# Designing a Minibinder Against a DUF3293 Domain-Containing Protein

The target is a DUF3293 domain-containing protein from Comamonas, and the binder is a 74-residue minibinder. The structures and every change in binding described here are computed, not measured.

Target sequence: MRGHLAPTKLGRHTLNLTGMQDTQLPSSLQQAYHRAEYRVHDQSGLDWRLQVDRLQPLLLTHYSAHQVDCASFLTACNPRGQLLSDADNARRMQQLRQTLRVGAWIFSEGQGLDPQGLWPGEASVLIWGMDAPTARAWGEQWEQNAVLWCGADAIPQLLWLR

Starting binder sequence: LNLNERISKEDVFKIFEKLIKLYNAPESEEFLDFLQDYMEGKESVTYKTLFILIPTFLNVVKFFYKKEAKKKKQ

Co-folded model of the target and the binder:
Amino acid sequence: MRGHLAPTKLGRHTLNLTGMQDTQLPSSLQQAYHRAEYRVHDQSGLDWRLQVDRLQPLLLTHYSAHQVDCASFLTACNPRGQLLSDADNARRMQQLRQTLRVGAWIFSEGQGLDPQGLWPGEASVLIWGMDAPTARAWGEQWEQNAVLWCGADAIPQLLWLR
Amino acid sequence: LNLNERISKEDVFKIFEKLIKLYNAPESEEFLDFLQDYMEGKESVTYKTLFILIPTFLNVVKFFYKKEAKKKKQ
Repeated sequence: MRGHLAPTKLGRHTLNLTGMQDTQLPSSLQQAYHRAEYRVHDQSGLDWRLQVDRLQPLLLTHYSAHQVDCASFLTACNPRGQLLSDADNARRMQQLRQTLRVGAWIFSEGQGLDPQGLWPGEASVLIWGMDAPTARAWGEQWEQNAVLWCGADAIPQLLWLR
Repeated sequence: LNLNERISKEDVFKIFEKLIKLYNAPESEEFLDFLQDYMEGKESVTYKTLFILIPTFLNVVKFFYKKEAKKKKQ
């Protein structure tokens, strides 16, 4: 987003043209999403991570390999931030992967992690070629608070859905 | 060259410091930040990994030059 957060209307936190930090979630939850590690388990055997607002050069190499210019990191676990059982989360992730396969999406396995270990990991996927509007729609379908979207500049950004 | 042989973390950084100087790369802090993060907790990597990281560095250099060219055309 090149715009800035400007209060153009009374009592509202909104963007002028494109607002990426406009959310009503508690500050502590927002910070948890920002400090999280978004690990990627790619087919080459490298394990690497995405971090919010930090250049990840490996995205550029993988974009070239997949002939895409964006990617979306998504989980089906713990909808609305509400902890589900491992069995329920596994079932939701199986459904997500099946939906991706039906849509012929190419994706890598991943995991969201708390670097302080205060939050259990969440199985996730990195979906190659999914643009930001589509990433928002999928995150909403799976009832997530946010998705992590990576554009052509290889700098992951949080897209708040709530 | 055996791609499964390992190169030390120290030698990896020496290689990229030389590459940054050779290419006069203006985004060197961003790539070094990435490299430091990638190497955290590792004492070495395989040559296979190194040969993925070198083209990755070149992709960053290429992207930055394109971004600077677009800025000048605004």

## Helix 3 along T61 and L60

What happens when T56, on the binder's helix 3, becomes a methionine, T56M?

The mutant ranks far lower, so T56 stays. In the working design, T56 lies against the target's P57 and L58 and hydrogen-bonds to the target's T61. The model cannot place M56 with any confidence. A likely reason is that methionine is longer and has no hydroxyl with which to replace the polar contact.

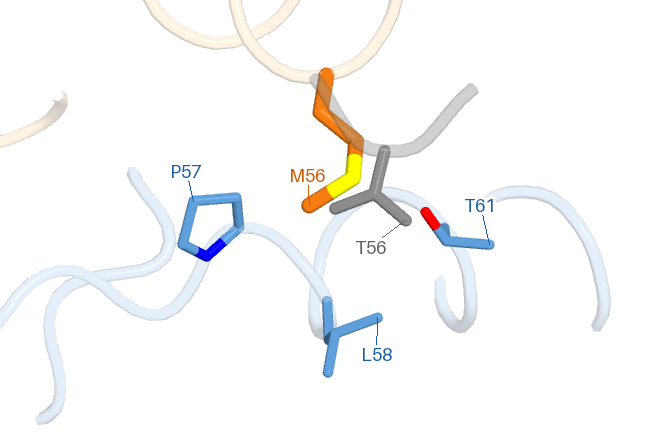
T56M in close-up with target residues P57, L58 and T61; the old side chain is gray, the new one orange and the target blue. Only one of the repeated predictions is pictured each time, with dashes for its possible hydrogen bonds; only those that persist from model to model count as bonds in the text.

Further along helix 3, does it matter if E68 loses its charge through E68Q?

Hardly: the edit is predicted to be harmless, ranking about level, and the working design keeps E68. Neither the glutamate nor the glutamine holds a steady contact with the target, which fits the flat result.

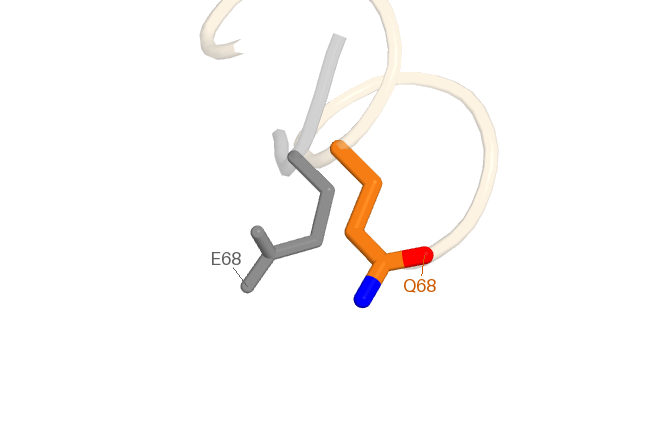
E68Q in close-up, with no target residue near enough to be drawn.

What if N59, also on helix 3, becomes a valine, N59V?

Predicted affinity decreases sharply, and N59 is retained. The asparagine touches the target's L60 and hydrogen-bonds to T61. V59 still rests on L60 but loses the bond to T61, and the binder's F63 loses its contact with A152. Valine has no polar group to offer T61, which probably contributes to the loss.

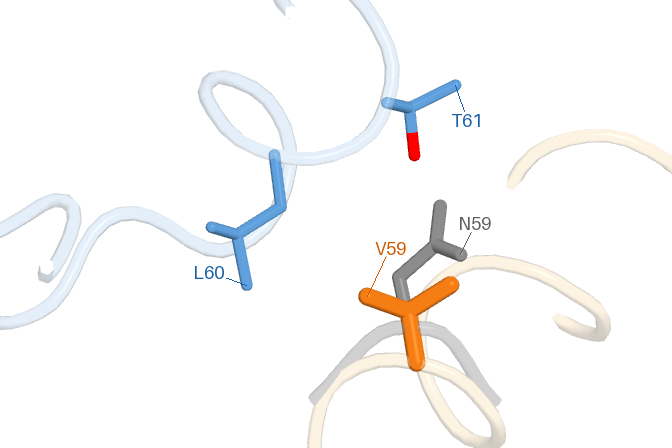
N59V in close-up, with target residues L60 and T61.

## Helix 2 over P57 and L58

How does the binder fare when F34, on helix 2, is cut back to alanine, F34A?

It ranks far lower, and the working design keeps F34. The phenylalanine covers the target's Q56, P57 and L58, while A34 reaches only P57. Alanine is probably too small to fill the space the ring occupied.

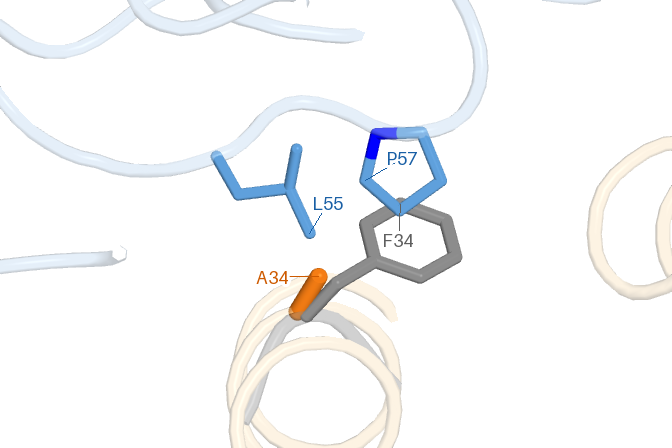
F34A in close-up, the old binder laid onto the new pose, with target residues L55 and P57.

Could a ring with a hydroxyl serve at the same place, as in F34Y?

This edit is predicted to be strongly harmful, and F34 stays. The ring is nearly the same size, yet the model offers no trustworthy position for Y34 against Q56, P57 and L58. The added polar group may be unwelcome in a largely nonpolar spot, though an uncertain pose makes that tentative.

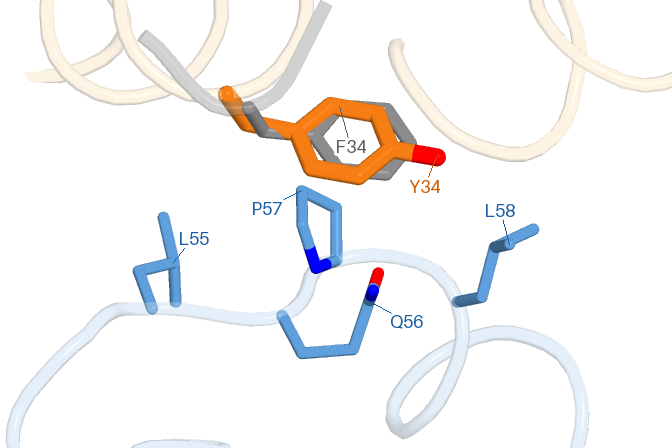
F34Y in close-up, with target residues L55, Q56, P57 and L58.

## Helix 3 beside A152 and D153

What does F63, on helix 3, lose or gain as isoleucine, F63I?

The mutant ranks far lower, and F63 is kept. F63 sits against the target's A152 and D153; I63 leans on L60 instead. Isoleucine is smaller and lacks the flat ring, so it may be unable to cover the same loop.

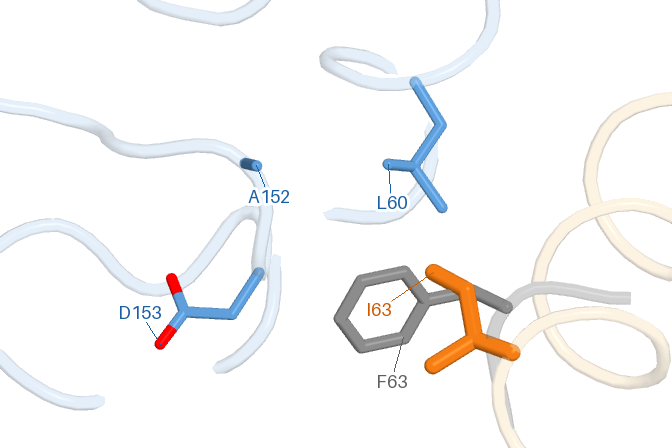
F63I in close-up, with target residues L60, A152 and D153.

What if three positions change together, F31R + D33K on helix 2 and F63L on helix 3?

Predicted affinity drops by a large margin, and none of the three edits is carried forward. Before them, F31 rests on the target's P57, D33 makes slight contact with R54, and F63 covers A152 and D153. Afterwards none of the new side chains has a dependable position. Two added positive charges near the target's R54 could be part of the problem, but the trial cannot divide the blame.

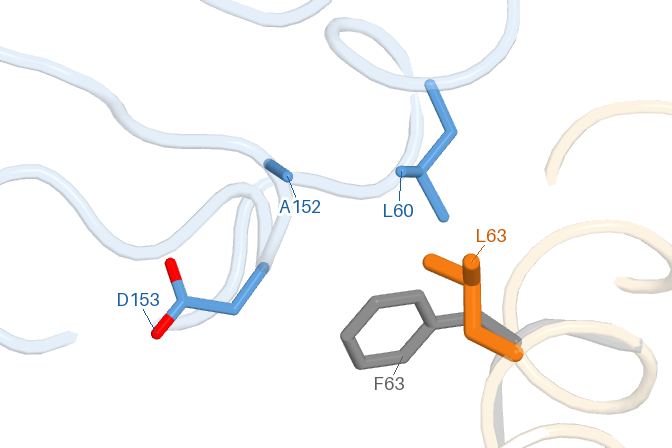
F63L from the mutant F31R + D33K + F63L, laid onto the earlier design's pose, with target residues L60, A152 and D153.

## The loop near R49 and the helix 3 contact with T61

Does shortening an acid matter in E40D, in the loop after helix 2?

The ranking is about unchanged, and E40 remains. The glutamate only grazes the target's R49, and the aspartate makes no steady contact at all. With so little contact to begin with, there is little to lose.

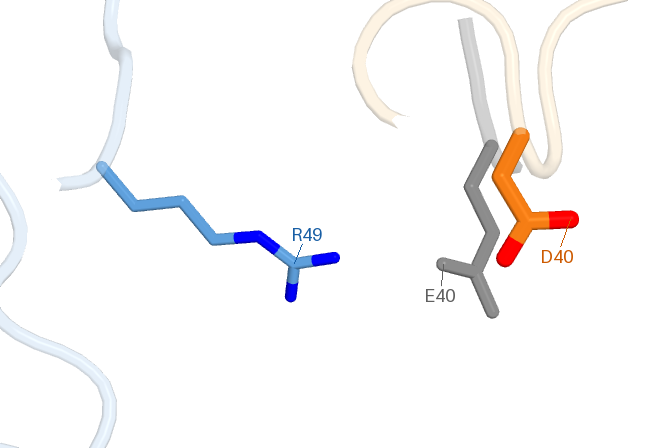
E40D in close-up, with target residue R49.

What does P55E do, replacing a proline on helix 3 with a glutamate?

It ranks higher, and E55 joins the working design. P55 has only slight contact with the target's T61, whereas E55 lies firmly against it. The longer, polar side chain plausibly suits a threonine better than proline does.

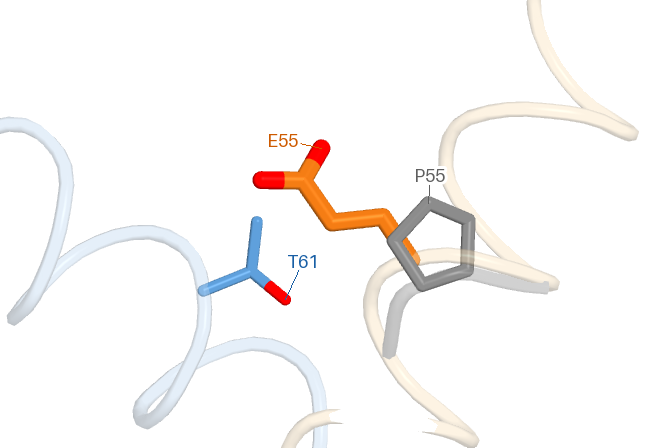
P55E in close-up, with target residue T61.

And near the end of helix 3, what follows from removing a charge with K72A?

Nothing of note: the mutant ranks about the same, and K72 stays. Neither the lysine nor the alanine touches the target steadily, so a neutral result is unsurprising.

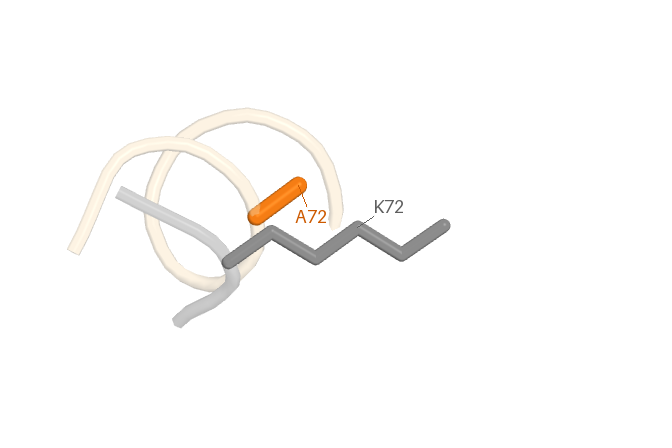
K72A in close-up, with no target residue near enough to be drawn.

## Helices 2 and 3 changed together

How do F34Y + E55S + F63H perform as a set?

Together they are expected to reduce affinity greatly, and the working design is unchanged. The edits replace F34 over Q56, P57 and L58, E55 against T61, and F63 against A152 and D153. None of the replacements settles into a reliable pose. F34Y is already strongly harmful alone, but the shares of E55S and F63H remain unknown.

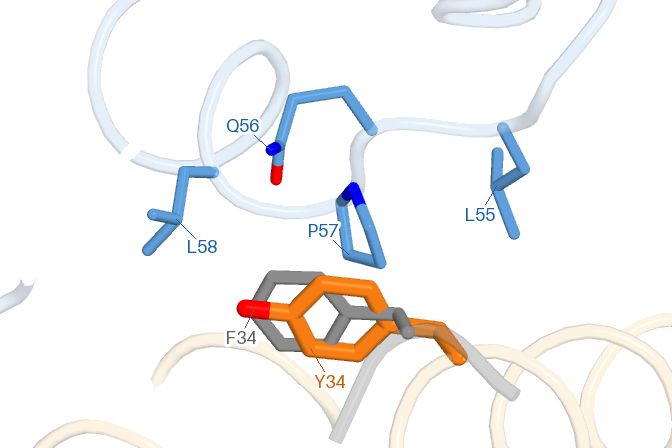
F34Y from the mutant F34Y + E55S + F63H, with target residues L55, Q56, P57 and L58.

What if F34Y comes instead with two edits on helix 3, K48D and I52F?

This mutant also ranks far lower, and all three original residues stay. K48 has only slight contact with the target's S44, while I52 rests on L46. After the edits, no new side chain is placed with confidence. Since F34Y does similar damage alone, the set says little about K48D or I52F.

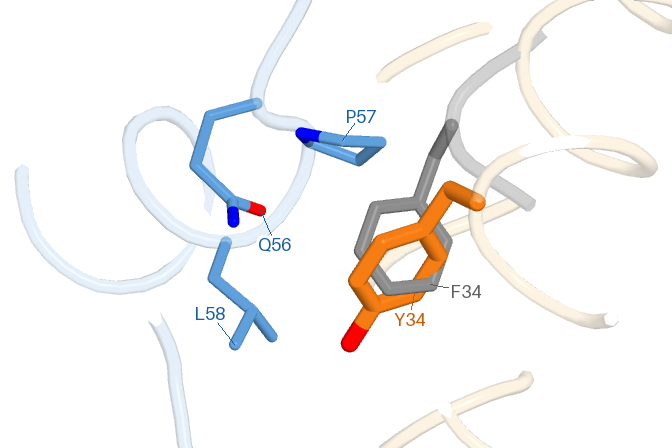
F34Y from the mutant F34Y + K48D + I52F, with target residues Q56, P57 and L58.

Can an aromatic ring take over from the threonine at position 56, T56F?

The edit is predicted to be severely harmful, and T56 is kept. The threonine's contacts with P57 and L58 and its hydrogen bond to T61 give way to a ring the model cannot place reliably. As with methionine, the newcomer is bulkier and has no hydroxyl, which may explain the drop.

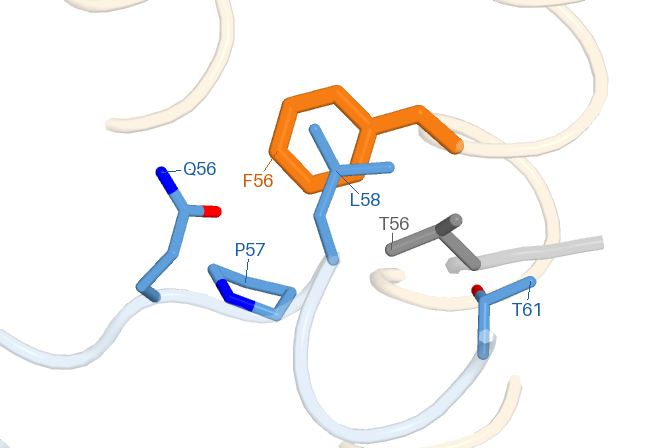
T56F in close-up, with target residues Q56, P57, L58 and T61.

What does a negative charge do on helix 2 in F34E?

Predicted affinity decreases greatly, so F34 remains. E34 does form a salt bridge with the target's R54 and still touches P57, but contact with Q56 and L58 is gone. The new charge pair apparently does not make up for the lost nonpolar cover.

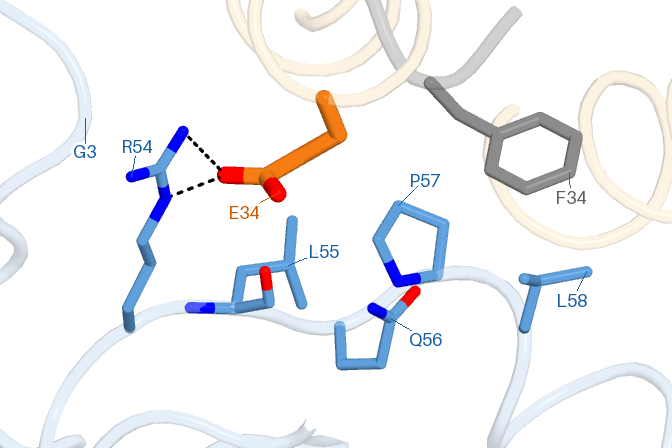
F34E in close-up, with target residues G3, R54, L55, Q56, P57 and L58.

Do flexible, nonpolar side chains work in place of three rings, as in F31M + F34L + F63L?

The set ranks far lower, and the three phenylalanines stay. M31 keeps P57 and L34 keeps P57 and L58, but Q56 is lost, and L63 moves from A152 and D153 to L60. There are gains too: the backbone of T56 hydrogen-bonds to T61, and N59 rests on L60. Losing the broad, flat rings may outweigh these, though the trial does not show which edit costs most.

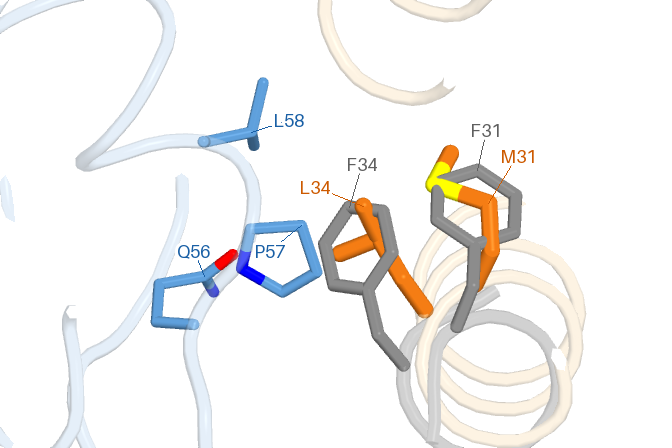
F31M and F34L from the mutant F31M + F34L + F63L, with target residues Q56, P57 and L58.

What about three edits away from the main contacts, E27I in a loop, V45I in a strand and F64L on helix 3?

They leave the ranking about the same, and none is adopted. Positions 27 and 45 have no steady target contact before or after. F64 only brushes the target's L55, and L64 loses even that, while V60 gains contact with L60. These small shifts fit a small net effect, although opposing effects could be hidden within the set.

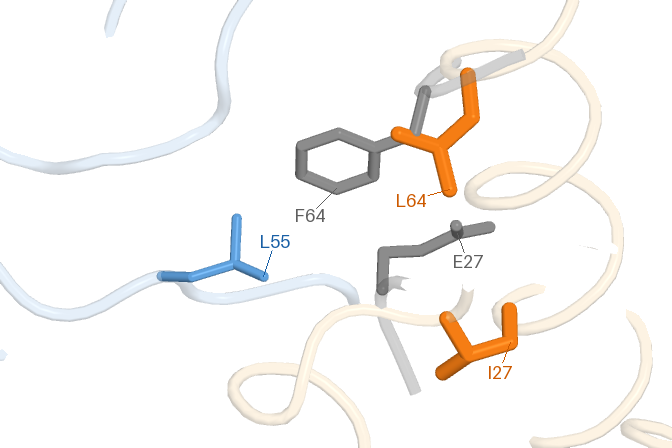
E27I and F64L from the mutant E27I + V45I + F64L, with target residue L55.

What happens with two tyrosines on helix 2 and an acid on helix 3, F31Y + F34Y + T49D?

The mutant ranks far lower, and the working design stands. Y31 touches L55 as well as P57, and N59 picks up L60. Against that, Y34 keeps only P57, D49 loses a faint contact with L46, and I52, E55 and T56 lose L46, T61 and the hydrogen bond to T61 respectively. F34Y is harmful alone; the other two edits cannot be judged separately.

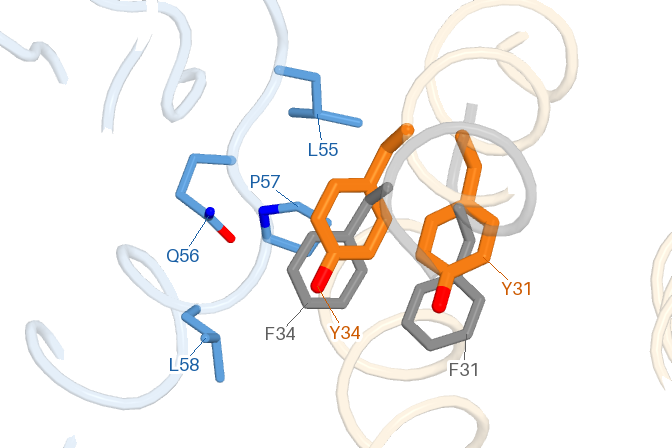
F31Y and F34Y from the mutant F31Y + F34Y + T49D, with target residues L55, Q56, P57 and L58.

## Helix 2 at L46, with helix 3 at L60 and T61

How does Y38F on helix 2 fare alongside N59H and K71E on helix 3?

Together they rank higher, and all three enter the working design. Y38 only grazes the target's L46 and D47, while F38 rests on L46 and L58. N59 hydrogen-bonds to T61; H59 instead lies against both L60 and T61. Position 71 has no steady contact either way. A less polar ring beside two leucines is a plausible help, but the gain belongs to the set.

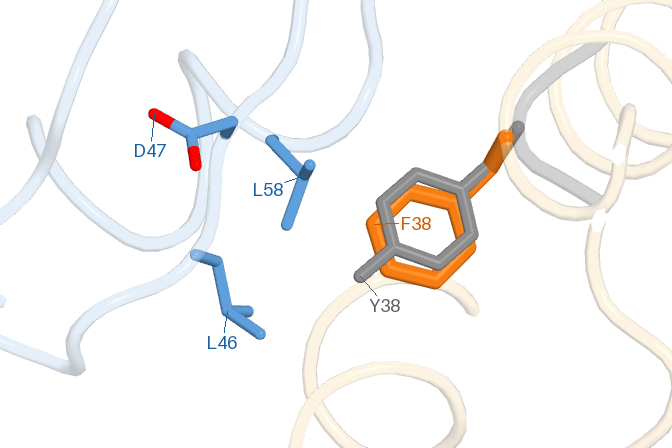
Y38F from the mutant Y38F + N59H + K71E, with target residues L46, D47 and L58.

Can methionine stand in for the phenylalanine on helix 2, F34M?

It ranks lower, a plain drop, and F34 stays. M34 still covers P57 and L58 but loses Q56, while F38 loses L58 and F63 loses A152. Methionine is nonpolar and fairly large, so the missing aromatic ring is a reasonable suspect.

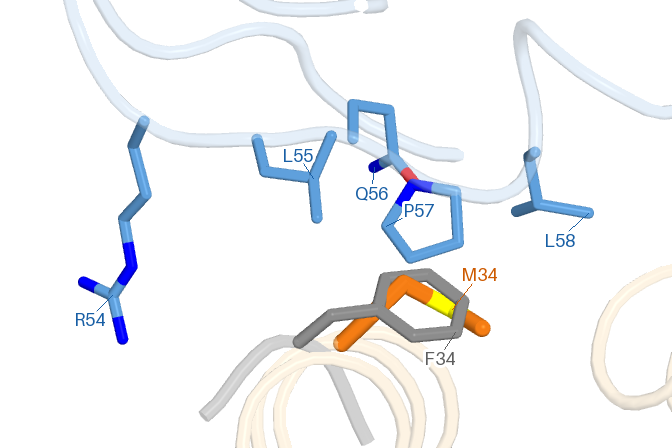
F34M in close-up, with target residues R54, L55, Q56, P57 and L58.

## The complete interface

Which design ranks highest overall?

It is the one carrying P55E + Y38F + N59H + K71E, predicted to bind far better than the starting binder.

Best binder sequence: LNLNERISKEDVFKIFEKLIKLYNAPESEEFLDFLQDFMEGKESVTYKTLFILIETFLHVVKFFYKKEAKEKKQ

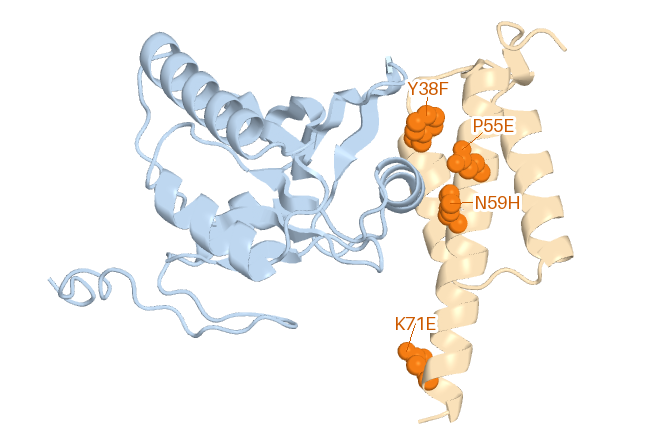
The whole complex, target pale blue and binder pale orange, with the side chains that differ from the start as orange spheres.

## What this target wants from a binder

Which positions carry the interface, and what do they need? The predictions most clearly favor phenylalanine at 34, over Q56, P57 and L58. Alanine, tyrosine, glutamate and methionine each rank lower there alone, so size, nonpolar character and an aromatic ring all seem to count.

Position 56 favors a small side chain with a hydroxyl, near P57, L58 and T61; methionine and phenylalanine both fail in the predictions. Position 63 favors phenylalanine against A152 and D153. Isoleucine is harmful alone, while leucine and histidine were tried only in losing sets.

Around T61, glutamate at 55 is favored over proline. Position 59 seems to want a polar side chain that reaches T61: valine is harmful, and histidine appears in a set that ranks higher. Phenylalanine at 38, near L46 and L58, shares that doubt about credit. F31 on P57 and I52 on L46 look useful, but were changed only in groups. D37 forms a salt bridge with R49 and was never varied.

What should be avoided? The predictions advise against charge or lost bulk at 34, and against large, nonpolar side chains at 56. Positions without firm contact, such as 40, 68 and 72, tolerate the edits tried but offer little gain.